# Side-chain swaps in a nanobody against a division inhibitor protein

The target was the division inhibitor protein from Stappiaceae.

Target sequence: MARPKVENAEIRESLLQAAEHRLRRQGSPRFSVTDLAADCRMSQSNVYRFFPNKAALMAGLAERWFEDVEVALQVEISAAESWQSKLAAFVRVQLVIKSERFDDDPDLFRAYLTLAGEHPEPVTIHVSRLRKMLEGILGAVFEGCELKRACELVEDATQLFRDPFLIARLRPRCTEERAEAVLAAVLSELEHPLVR

Starting nanobody, numbered sequentially along the chain: QVQLVESGGGLVQAGGSLRLSCAASGFTVLLLTIAWFRRAPGKEREFVAAIYWARGITFYTDSVKGRFTISRDHAKNTVSLQMNSLRPEDTAVYYCAAAKGYYDYDDPDNYDYWGQGTRVTVSA

Here is the predicted structure of the unmutated complex.
């Protein structure tokens, strides 16, 4: 019966929303399962049905935060035709989403950075997925060691526009105009032979 | 800017079905929650259904659970509302709305963009 699974998803999402609300107000993930149970008017045992421990709940928050970026990237990369425009989308979409999140609620953004620092597994998975997307884009023109070097060049050169820690610290420099200038230089280098 | 355009409204007899569609265009990369609200004559807007764009998690007001299904299509940038077993009390103008965050999905004040609405009339 599809109704029970829909209700479970709604309850699970209510718990994530309560946790995010606490994260925003407290500036850190230093709240308890007891706090969330009270917020949602649930027993602690009922909360544990959805998240067996606080770490699982925090992982769920981080996963949701990253998945929105991943979906937006997949959509925009798929809509672009050339590998150059796919690469541009890969950089631009991350910049736009992360800078807008920071501008909209800097305290919440910083709280998510704290969460990421304390729970590295969702970050590792997210970074791996981003790298696989980049490999898919550059794999149209590079292979083997040259593909690896091209991916590393893009990652190193565009970090200011993709790394949420840098965006939070250096926000005025994290602009589309500057990202386009860096991307133009990277594309020029990639379109020349990188065989070394 | 983001533009939302609804379609699929019309006149249908009680027990019938309609499928509403909401096409999003413009700078849509920031949209996280998309919802349907409705306004019956002389009443306030009320929440019908919402969907989280990325994860596909859905929410429904109690009166439509089991009869209405919200879905999204990433490739077409659309959200649809399949309305089955329609009743005269479902008669309203239906509005598509979109938000840049995960706020209270049933509060219309949390939605940043609104369509102009599509009329649904369910005759007895």
């Amino acid at each position: 019966m599809a109704r029970p699974k829909v209700e479970n998803a709604e309850i699970r999402e209510s718990l994530l929303q309560a946790a995010e609300h606490r994260l925003r107000r407290q500036g850190s993930p230093r709240f308890s399962v007891t706090d969330l149970a009270a917020d949602c008017r649930m027993s602690q045992s009922n909360v544990y049905r959805f998240f067996p421990n606080k770490a699982a709940l925090m992982a769920g928050l981080a996963e949701r935060w990253f998945e929105d970026v991943e979906v937006a990237l997949q959509v925009e990369i798929s809509a672009a035709e050339s590998w150059q425009s796919k690469l541009a989308a890969f950089v631009r979409v991350q910049l736009v989403i992360k800078s807008e999140r920071f501008d909209d609620d800097p305290d919440l953004f910083r709280a998510y950075l704290t969460l990421a620092g304390e729970h590295p597994e969702p970050v590792t998975i997210h970074v791996s997925r981003l790298r696989k997307m980049l490999e898919g884009i550059l794999g149209a023109v590079f292979e083997g060691c040259e593909l690896k070097r091209a991916c590393e060049l893009v990652e190193d050169a565009t970090q200011l526009f993709r790394d949420p820690f840098l965006i939070a610290r250096l926000r005025p420099r994290c602009t589309e105009e500057r990202a386009e200038a860096v991307l133009a230089a990277v594309l020029s280098e990639l379109e020349h032979p990188l065989v070394r | 800017q983001v533009q939302l355009v609804e379609s699929g409204g019309g006149l249908v007899q009680a027990g019938g079905s309609l499928r509403l569609s909401c096409a999003a265009s413009g700078f849509t990369v920031l949209l996280l929650t998309i919802a349907w609200f409705r306004r019956a004559p002389g009443k306030e807007r009320e929440f019908v259904a919402a969907i989280y764009w990325a994860r596909g998690i859905t929410f429904y007001t109690d009166s439509v659970k089991g009869r209405f299904t919200i879905s999204r299509d990433h490739a077409k940038n659309t959200v649809s509302l399949q309305m089955n077993s329609l009743r005269p009390e479902d008669t309203a103008v239906y509005y598509c709305a979109a938000a840049k965050g995960y706020y209270d999905y049933d509060d219309p004040d949390n939605y940043d963009y609104w369509g102009q609405g599509t009329r649904v009339t369910v005759s007895a």

All structures and outcomes described here were predicted by a model, and none was verified by measurement.

Step 1. The binder received asparagine in place of Arg55 and arginine in place of Tyr103. Arg55 had formed a salt bridge with target Glu67 and lain near target Arg12 and Arg64, while Tyr103 had hydrogen-bonded to target Asp104. The predicted effect was neutral, and the starting design remained the parent sequence. Asn55 only grazed target Glu13 and Glu67, and Arg103 lay against the like-charged target Arg24. Relief of repulsion around position 55 may have offset the lost bonds.

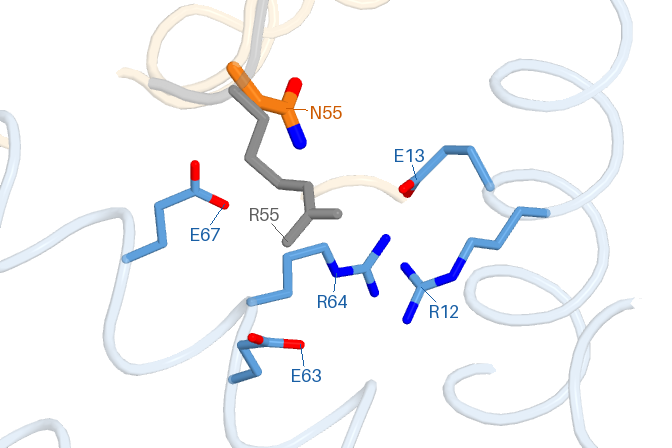
Asparagine (orange) in place of binder Arg55 (gray), with target Arg12, Glu13, Arg64 and Glu67 (blue). Dashes in these pictures mark polar contacts in a single prediction; the discussion ignores those that don't recur across predictions.

Step 2. Leucine went in place of Val29, tyrosine in place of Arg55 and arginine in place of Tyr102. On the target, Val29 had touched Val93 and Ile97, Arg55 had paired with Glu67, and Tyr102 had hydrogen-bonded to Gln17 and Asp68. The variant was inferior by the score. The model could not place it reliably, so no contacts explained the decline.

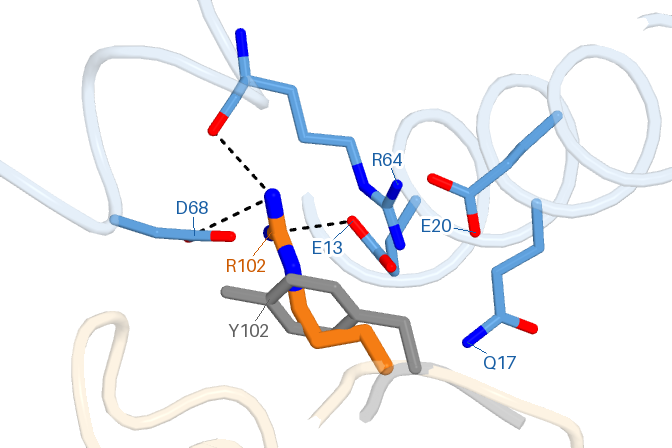
Arginine in place of binder Tyr102, with target Gln17, Arg64 and Asp68.

Step 3. The swaps were valine in place of Ile57, which had rested on target Glu13, and arginine in place of Tyr103, the partner of target Asp104. The predicted effect was positive, making this the parent sequence. Val57 touched target Ala9 as well as Glu13, Arg103 formed a salt bridge with target Asp104, and binder Phe27 reached target Arg92. Since Arg103 had also appeared in the neutral first step, a better fit of valine against the helix was a plausible, though unisolated, cause.

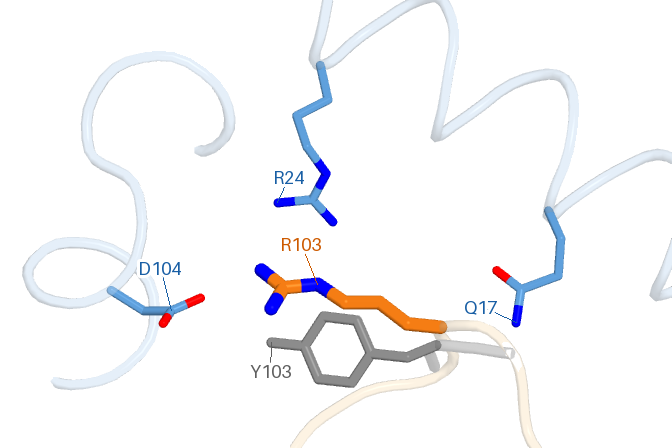
Arginine in place of binder Tyr103, with target Gln17, Arg24 and Asp104.

Step 4. This step put histidine in place of Val29, tyrosine in place of Leu32 and lysine in place of Arg55. In the parent sequence, Val29 had touched target Glu76, Leu32 had met target Asp68, and Arg55 had bridged target Glu13 and Glu67. The predicted effect was strongly negative. No dependable complex emerged; the two new rings may have crowded the interface, and lysine is less able than arginine to span two carboxylates.

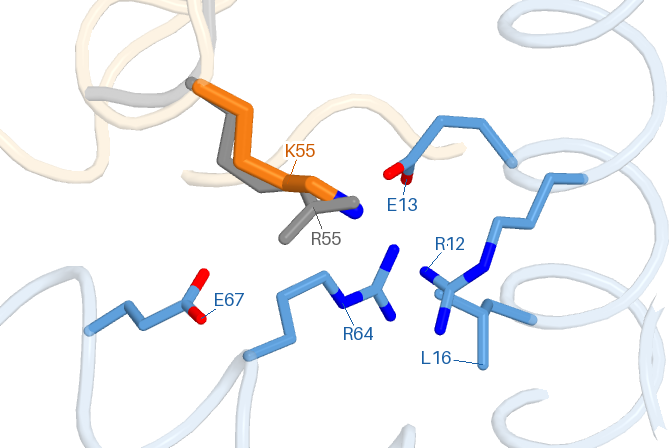
Lysine in place of binder Arg55, overlaid on the parent's pose, with target Glu13, Arg64 and Glu67.

Step 5. Threonine was tried in place of Leu30, with glutamine in place of Val57. The leucine had lain against target Val96, Ile97 and Glu100, and the valine against target Ala9 and Glu13. By the score, the result was inferior. Both new residues kept those neighbours, and Thr30 added a hydrogen bond to target Glu100. Target Glu13 gained a hydrogen bond from binder Tyr52 but lost its salt bridge to binder Arg55. The new bonds perhaps failed to repay the cost of stripping water from two polar side chains.

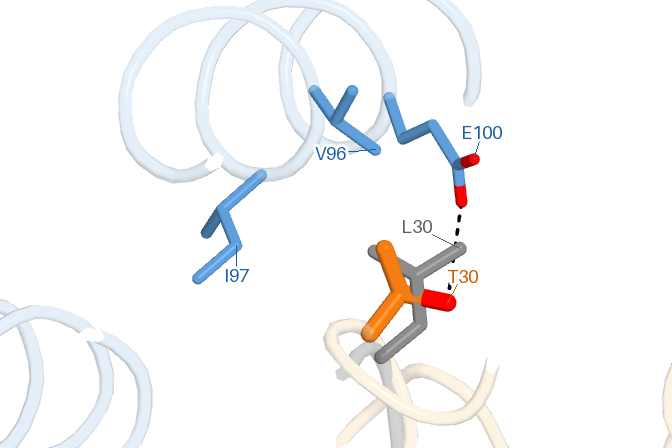
Threonine in place of binder Leu30, with target Val96, Ile97 and Glu100.

Step 6. The binder took arginine in place of Leu32, which had touched target Asp68, and glutamine in place of Tyr52, which had touched target Glu13 and hydrogen-bonded to target Gln17. This variant was superior by the score and became the parent sequence. Arg32 made a salt bridge with Asp68, despite the nearby target Arg101, and Gln52 hydrogen-bonded to Glu13. Giving these acidic residues polar partners probably helped, although the two contributions could not be separated.

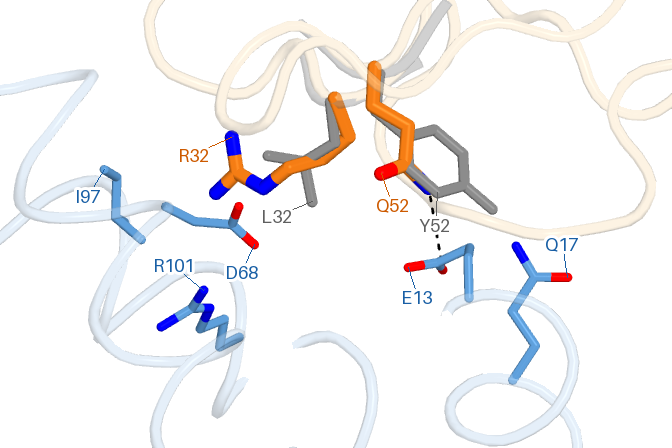
Glutamine in place of binder Tyr52 and arginine in place of binder Leu32, with target Glu13, Gln17, Asp68 and Arg101.

Step 7. Glutamate stood in place of Val29 and tyrosine in place of Phe59. Val29 had contacted target Glu76 and Ile97, and Phe59 had covered target Glu10 and Glu13. The design was far inferior by the score, with no trustworthy placement on the target. A negative charge between an acidic residue and a hydrophobic patch was a likely problem, though the tyrosine may have contributed.

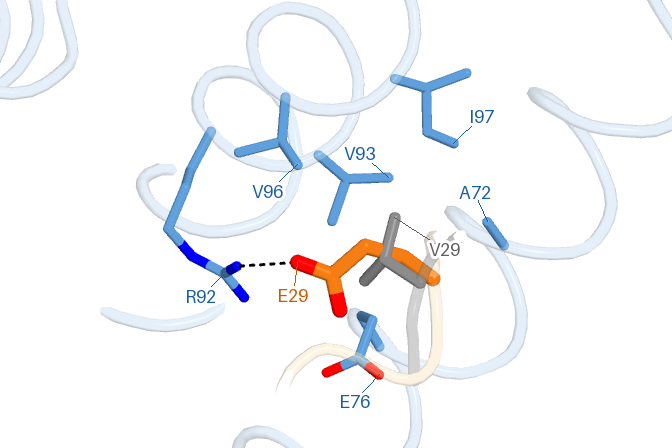
Glutamate in place of binder Val29, with target Glu76, Val93 and Ile97.

Step 8. Next came isoleucine in place of Val29, the neighbour of target Glu76 and Ile97, and tyrosine in place of Trp53, which had no consistent target contact. The predicted effect was strongly negative, and the binding geometry was uncertain. Position 29 may have lacked room for another carbon, or the tryptophan may have supported the shape of its own loop, CDR2.

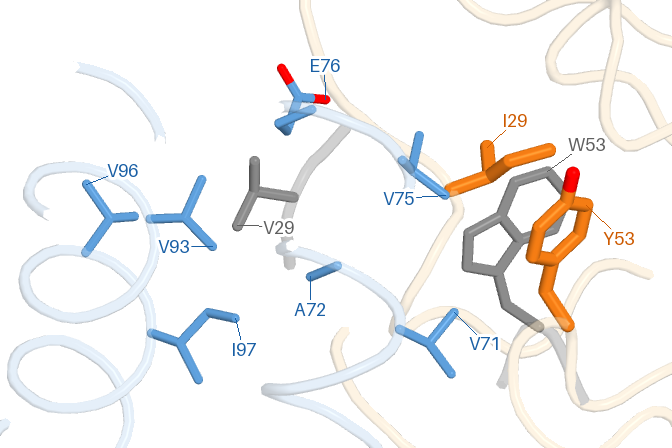
Isoleucine in place of binder Val29 and tyrosine in place of binder Trp53, overlaid on the parent's pose, with target Val71, Val75, Glu76 and Ile97.

Step 9. The swaps were alanine in place of Val29, beside target Glu76 and Ile97, and arginine in place of Phe59, beside target Glu10 and Glu13. The predicted effect was positive, and both were carried forward. Ala29 nestled against target Val93 and Ile97, while binder Phe27 gained contact with target Glu76 and Val93. Arg59 lay along target Glu10 and hydrogen-bonded to target Ser14. The smaller residue may have let CDR1 settle onto the hydrophobic patch, and arginine plausibly suited the acidic helix.

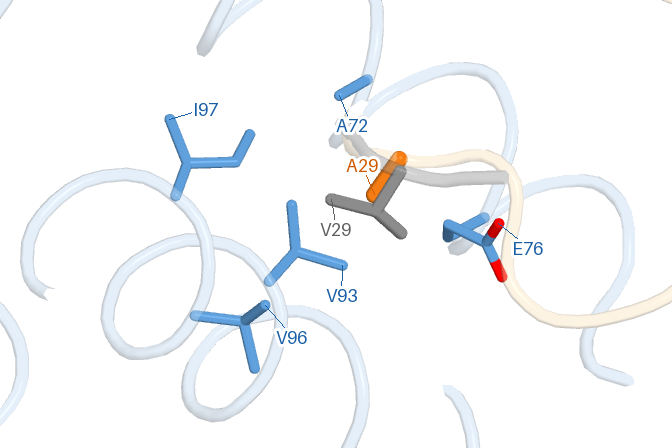
Alanine in place of binder Val29, with target Glu76, Val93 and Ile97.

Step 10. Valine went in place of Phe27 and lysine in place of Trp53. The phenylalanine had contacted target Glu76, Arg92, Val93 and Val96, whereas the tryptophan had only brushed target Val71 and Val75. By the score the variant was far inferior, and the model found no convincing arrangement for it. Valine was probably too short to cover the ring's footprint, and losing Trp53 may again have mattered.

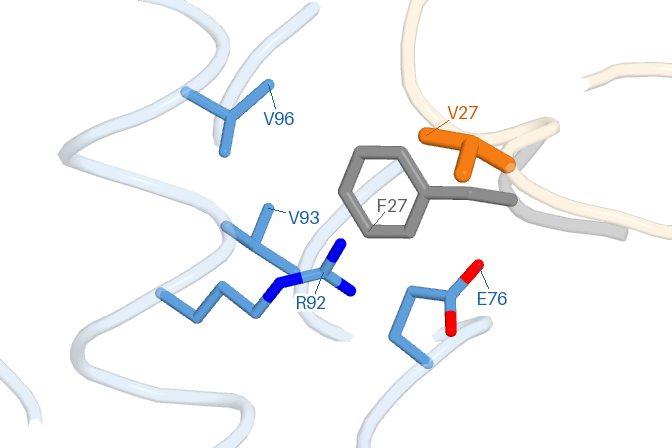
Valine in place of binder Phe27, overlaid on the parent's pose, with target Glu76, Arg92, Val93 and Val96.

Step 11. This step placed threonine in place of Gln52 and phenylalanine in place of Arg59, residues that had hydrogen-bonded to target Glu13 and Ser14 respectively. The score was essentially unchanged, and the parent sequence was kept. Thr52 touched target Glu13, and Phe59 touched target Glu10 and Glu13, with neither hydrogen bond retained. Binder Phe27 also lost some packing, and binder Tyr102 lost its backbone bond to target Gln17. The contacts did not explain why these losses cost so little.

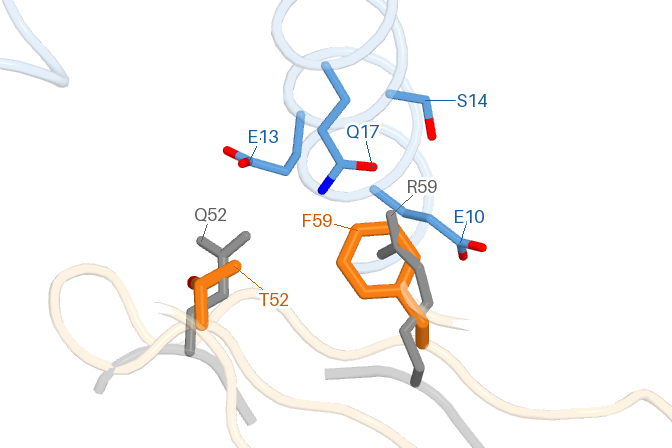
Phenylalanine in place of binder Arg59 and threonine in place of binder Gln52, with target Glu10, Glu13, Ser14 and Gln17.

Step 12. The variant carried leucine in place of Trp53, asparagine in place of Arg55 and tyrosine in place of Arg59. On the target, Trp53 had skimmed Val71 and Val75, Arg55 had formed salt bridges with Glu13, Glu67 and Asp68, and Arg59 had engaged Glu10 and Ser14. A large negative effect was predicted, without a reliable complex. Removing two positive charges opposite an acidic surface was one possible reason, and replacing the tryptophan another.

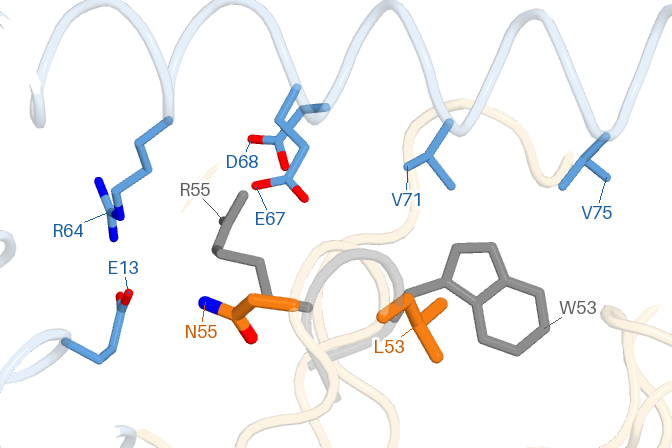
Asparagine in place of binder Arg55 and leucine in place of binder Trp53, overlaid on the parent's pose, with target Glu13, Glu67, Asp68, Val71 and Val75.

Step 13. The binder received leucine in place of Arg32, threonine in place of Gln52 and tyrosine in place of Arg103. Arg32 had paired with target Asp68 close to target Arg101, Gln52 had bonded to target Glu13, and Arg103 no longer had a steady partner. The design was superior by the score and became the parent sequence. Leu32 and Thr52 rested on target Asp68 and Glu13 respectively, and Tyr103 lay against target Arg24. Target Gln17 exchanged its backbone hydrogen bond with binder Tyr102 for one with Tyr103 and gained a bond from binder Asp104. The benefit may have come from this CDR3 network or from removing a positive charge near target Arg101.

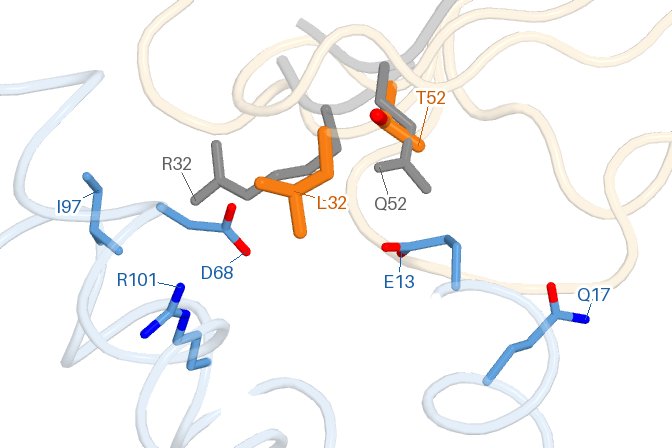
Leucine in place of binder Arg32 and threonine in place of binder Gln52, with target Glu13, Gln17, Asp68 and Arg101.

Step 14. Asparagine was tried in place of Arg55, the salt-bridge partner of target Glu67, with arginine in place of Tyr102, which had leaned on target Arg64 and hydrogen-bonded to target Asp68. The predicted effect was negative. Asn55 hydrogen-bonded to target Glu13, and Arg102 formed salt bridges with target Glu13 and Asp68 but sat against the positive Arg64. Binder Asp104 lost its bond to target Gln17. Repulsion and lost contacts seemingly outweighed the new ion pairs.

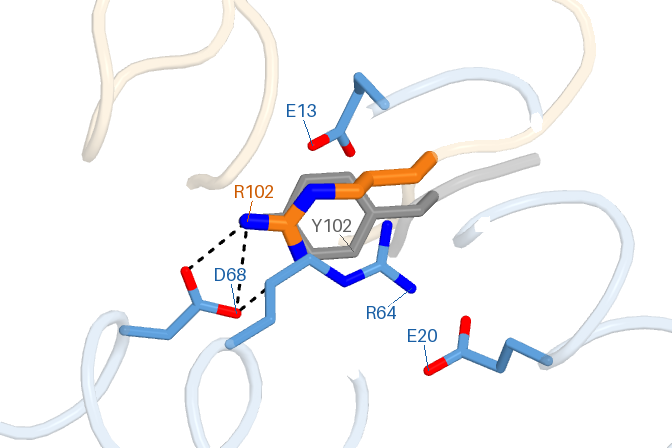
Arginine in place of binder Tyr102, with target Glu13, Arg64 and Asp68.

Step 15. The swaps were asparagine in place of Leu30, which had touched target Ile97 and Glu100, and leucine in place of Val57, which had touched target Ala9, Glu10 and Glu13. The result was far inferior by the score and could not be positioned with confidence. As in step 5, position 30 had become polar and position 57 longer, so either lost hydrophobic packing or crowding could have been responsible.

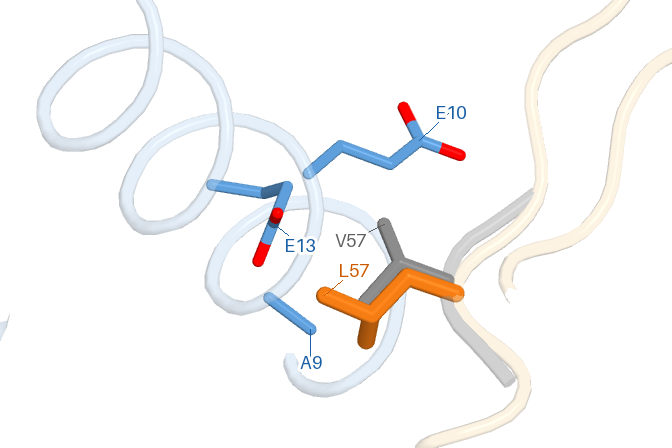
Leucine in place of binder Val57, overlaid on the parent's pose, with target Ala9, Glu10 and Glu13.

Step 16. Isoleucine went in place of Ala54, which had sat on target Val71, and histidine in place of Thr58, which had scarcely reached target Val6 and Glu10. The predicted effect was strongly negative. Ile54 touched target Asp68 and Val71, and His58 hydrogen-bonded to target Glu10. However, binder Thr52 lost target Glu13, and binder Arg55 traded its packing on target Glu67 for contacts with target Arg64 and Asp68. The extra bulk may have displaced CDR2, a cost the added contacts did not cover.

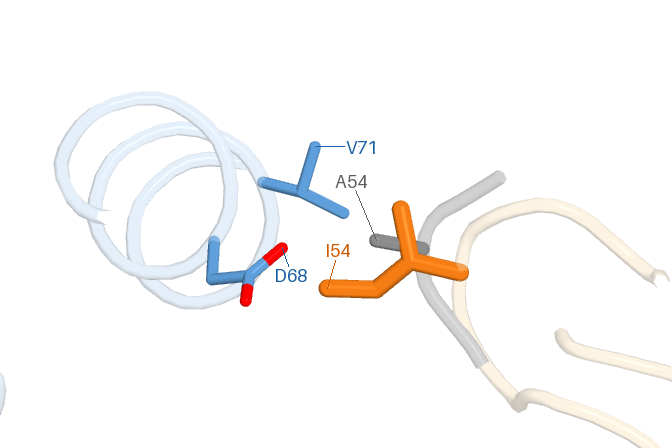
Isoleucine in place of binder Ala54, with target Asp68 and Val71.

Step 17. This step put alanine in place of Val57 and tyrosine in place of Arg59. Val57 had spanned target Ala9, Glu10 and Glu13, while Arg59 had hydrogen-bonded to target Ser14 and the backbone of Glu10. By the score, the pair was inferior. Ala57 kept only target Glu13, and Tyr59 touched target Glu10 without either hydrogen bond. Thinner contact with this helix probably mattered more than the salt bridge that binder Arg55 regained with Glu13.

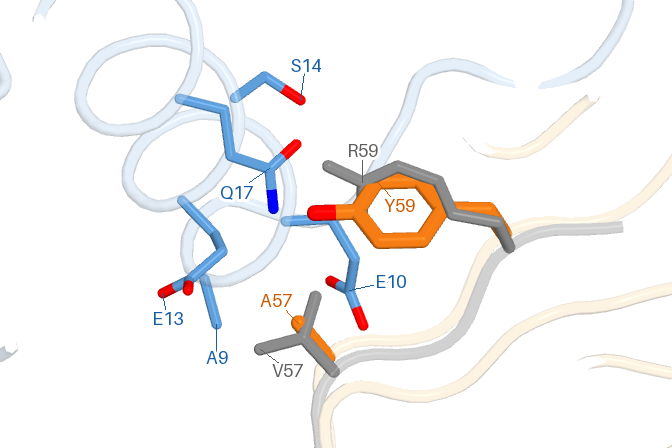
Tyrosine in place of binder Arg59 and alanine in place of binder Val57, with target Ala9, Glu10, Glu13 and Ser14.

Step 18. The binder took arginine in place of Thr52, which had rested on target Glu13, and phenylalanine in place of Arg59, which had bonded to target Glu10 and Ser14. A negative effect was predicted. Arg52 gained a salt bridge with target Glu13 and a hydrogen bond to target Gln17, but binder Tyr103 lost its backbone bond to that glutamine. Phe59 offered only packing against target Glu10 and Glu13. Arg52 may have competed with CDR3 for Gln17, adding to the loss of the bonds at position 59.

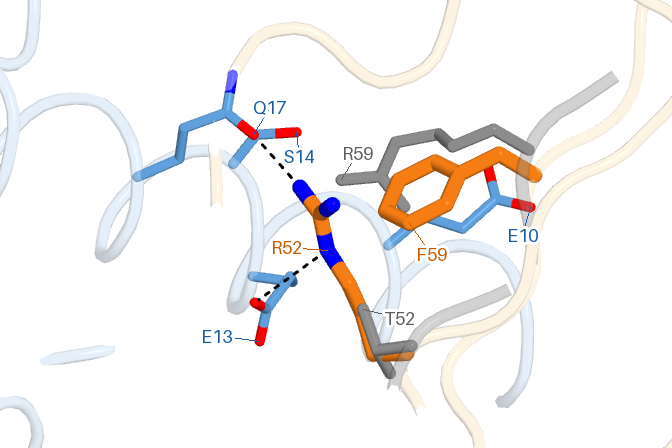
Phenylalanine in place of binder Arg59 and arginine in place of binder Thr52, with target Glu10, Glu13, Ser14 and Gln17.

The top-ranked design was that of step 13, which was far superior to the start by the score and had a confidently predicted interface. Its net changes were alanine in place of Val29, threonine in place of Tyr52, valine in place of Ile57 and arginine in place of Phe59.

Final sequence: QVQLVESGGGLVQAGGSLRLSCAASGFTALLLTIAWFRRAPGKEREFVAAITWARGVTRYTDSVKGRFTISRDHAKNTVSLQMNSLRPEDTAVYYCAAAKGYYDYDDPDNYDYWGQGTRVTVSA

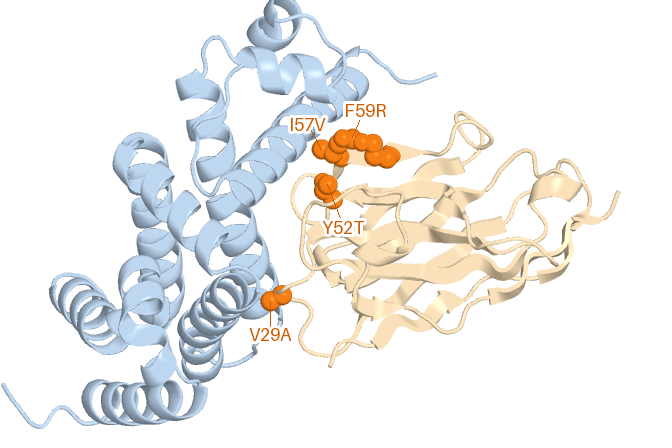
The whole final complex, with the target pale blue, the binder pale orange and the side chains that differ from the start as orange spheres.

Because swaps always came in groups, the preferences at single positions remained inferences. In CDR1, the predictions favored nonpolar side chains against the target helix bearing Arg92, Val96 and Ile97: an aromatic Phe27, a small Ala29 and an aliphatic Leu30. Binder position 32 accepted leucine or arginine opposite target Asp68. In CDR2, they favored compact residues at 52, 54 and 57, together with arginines at 55 and 59 reaching target Glu67, Glu10 and Ser14. In CDR3, they favored Tyr102 against target Arg64 and Asp68, with binder Tyr103 and Asp104 hydrogen-bonding to target Gln17. Binder Lys100 and His74 met target Glu100 and Val75 respectively, but were never varied.

The predictions disfavored variants with a residue larger than valine at binder position 29, a polar residue at 30, added bulk at 54 and 58, or a replacement for Phe27, Tyr102 or Trp53, even though that tryptophan hardly contacted the target. Extra positive charge was no general remedy, probably because the target's acidic residues lay among arginines of its own. The favored designs combined close-fitting side chains with a few well-placed charges.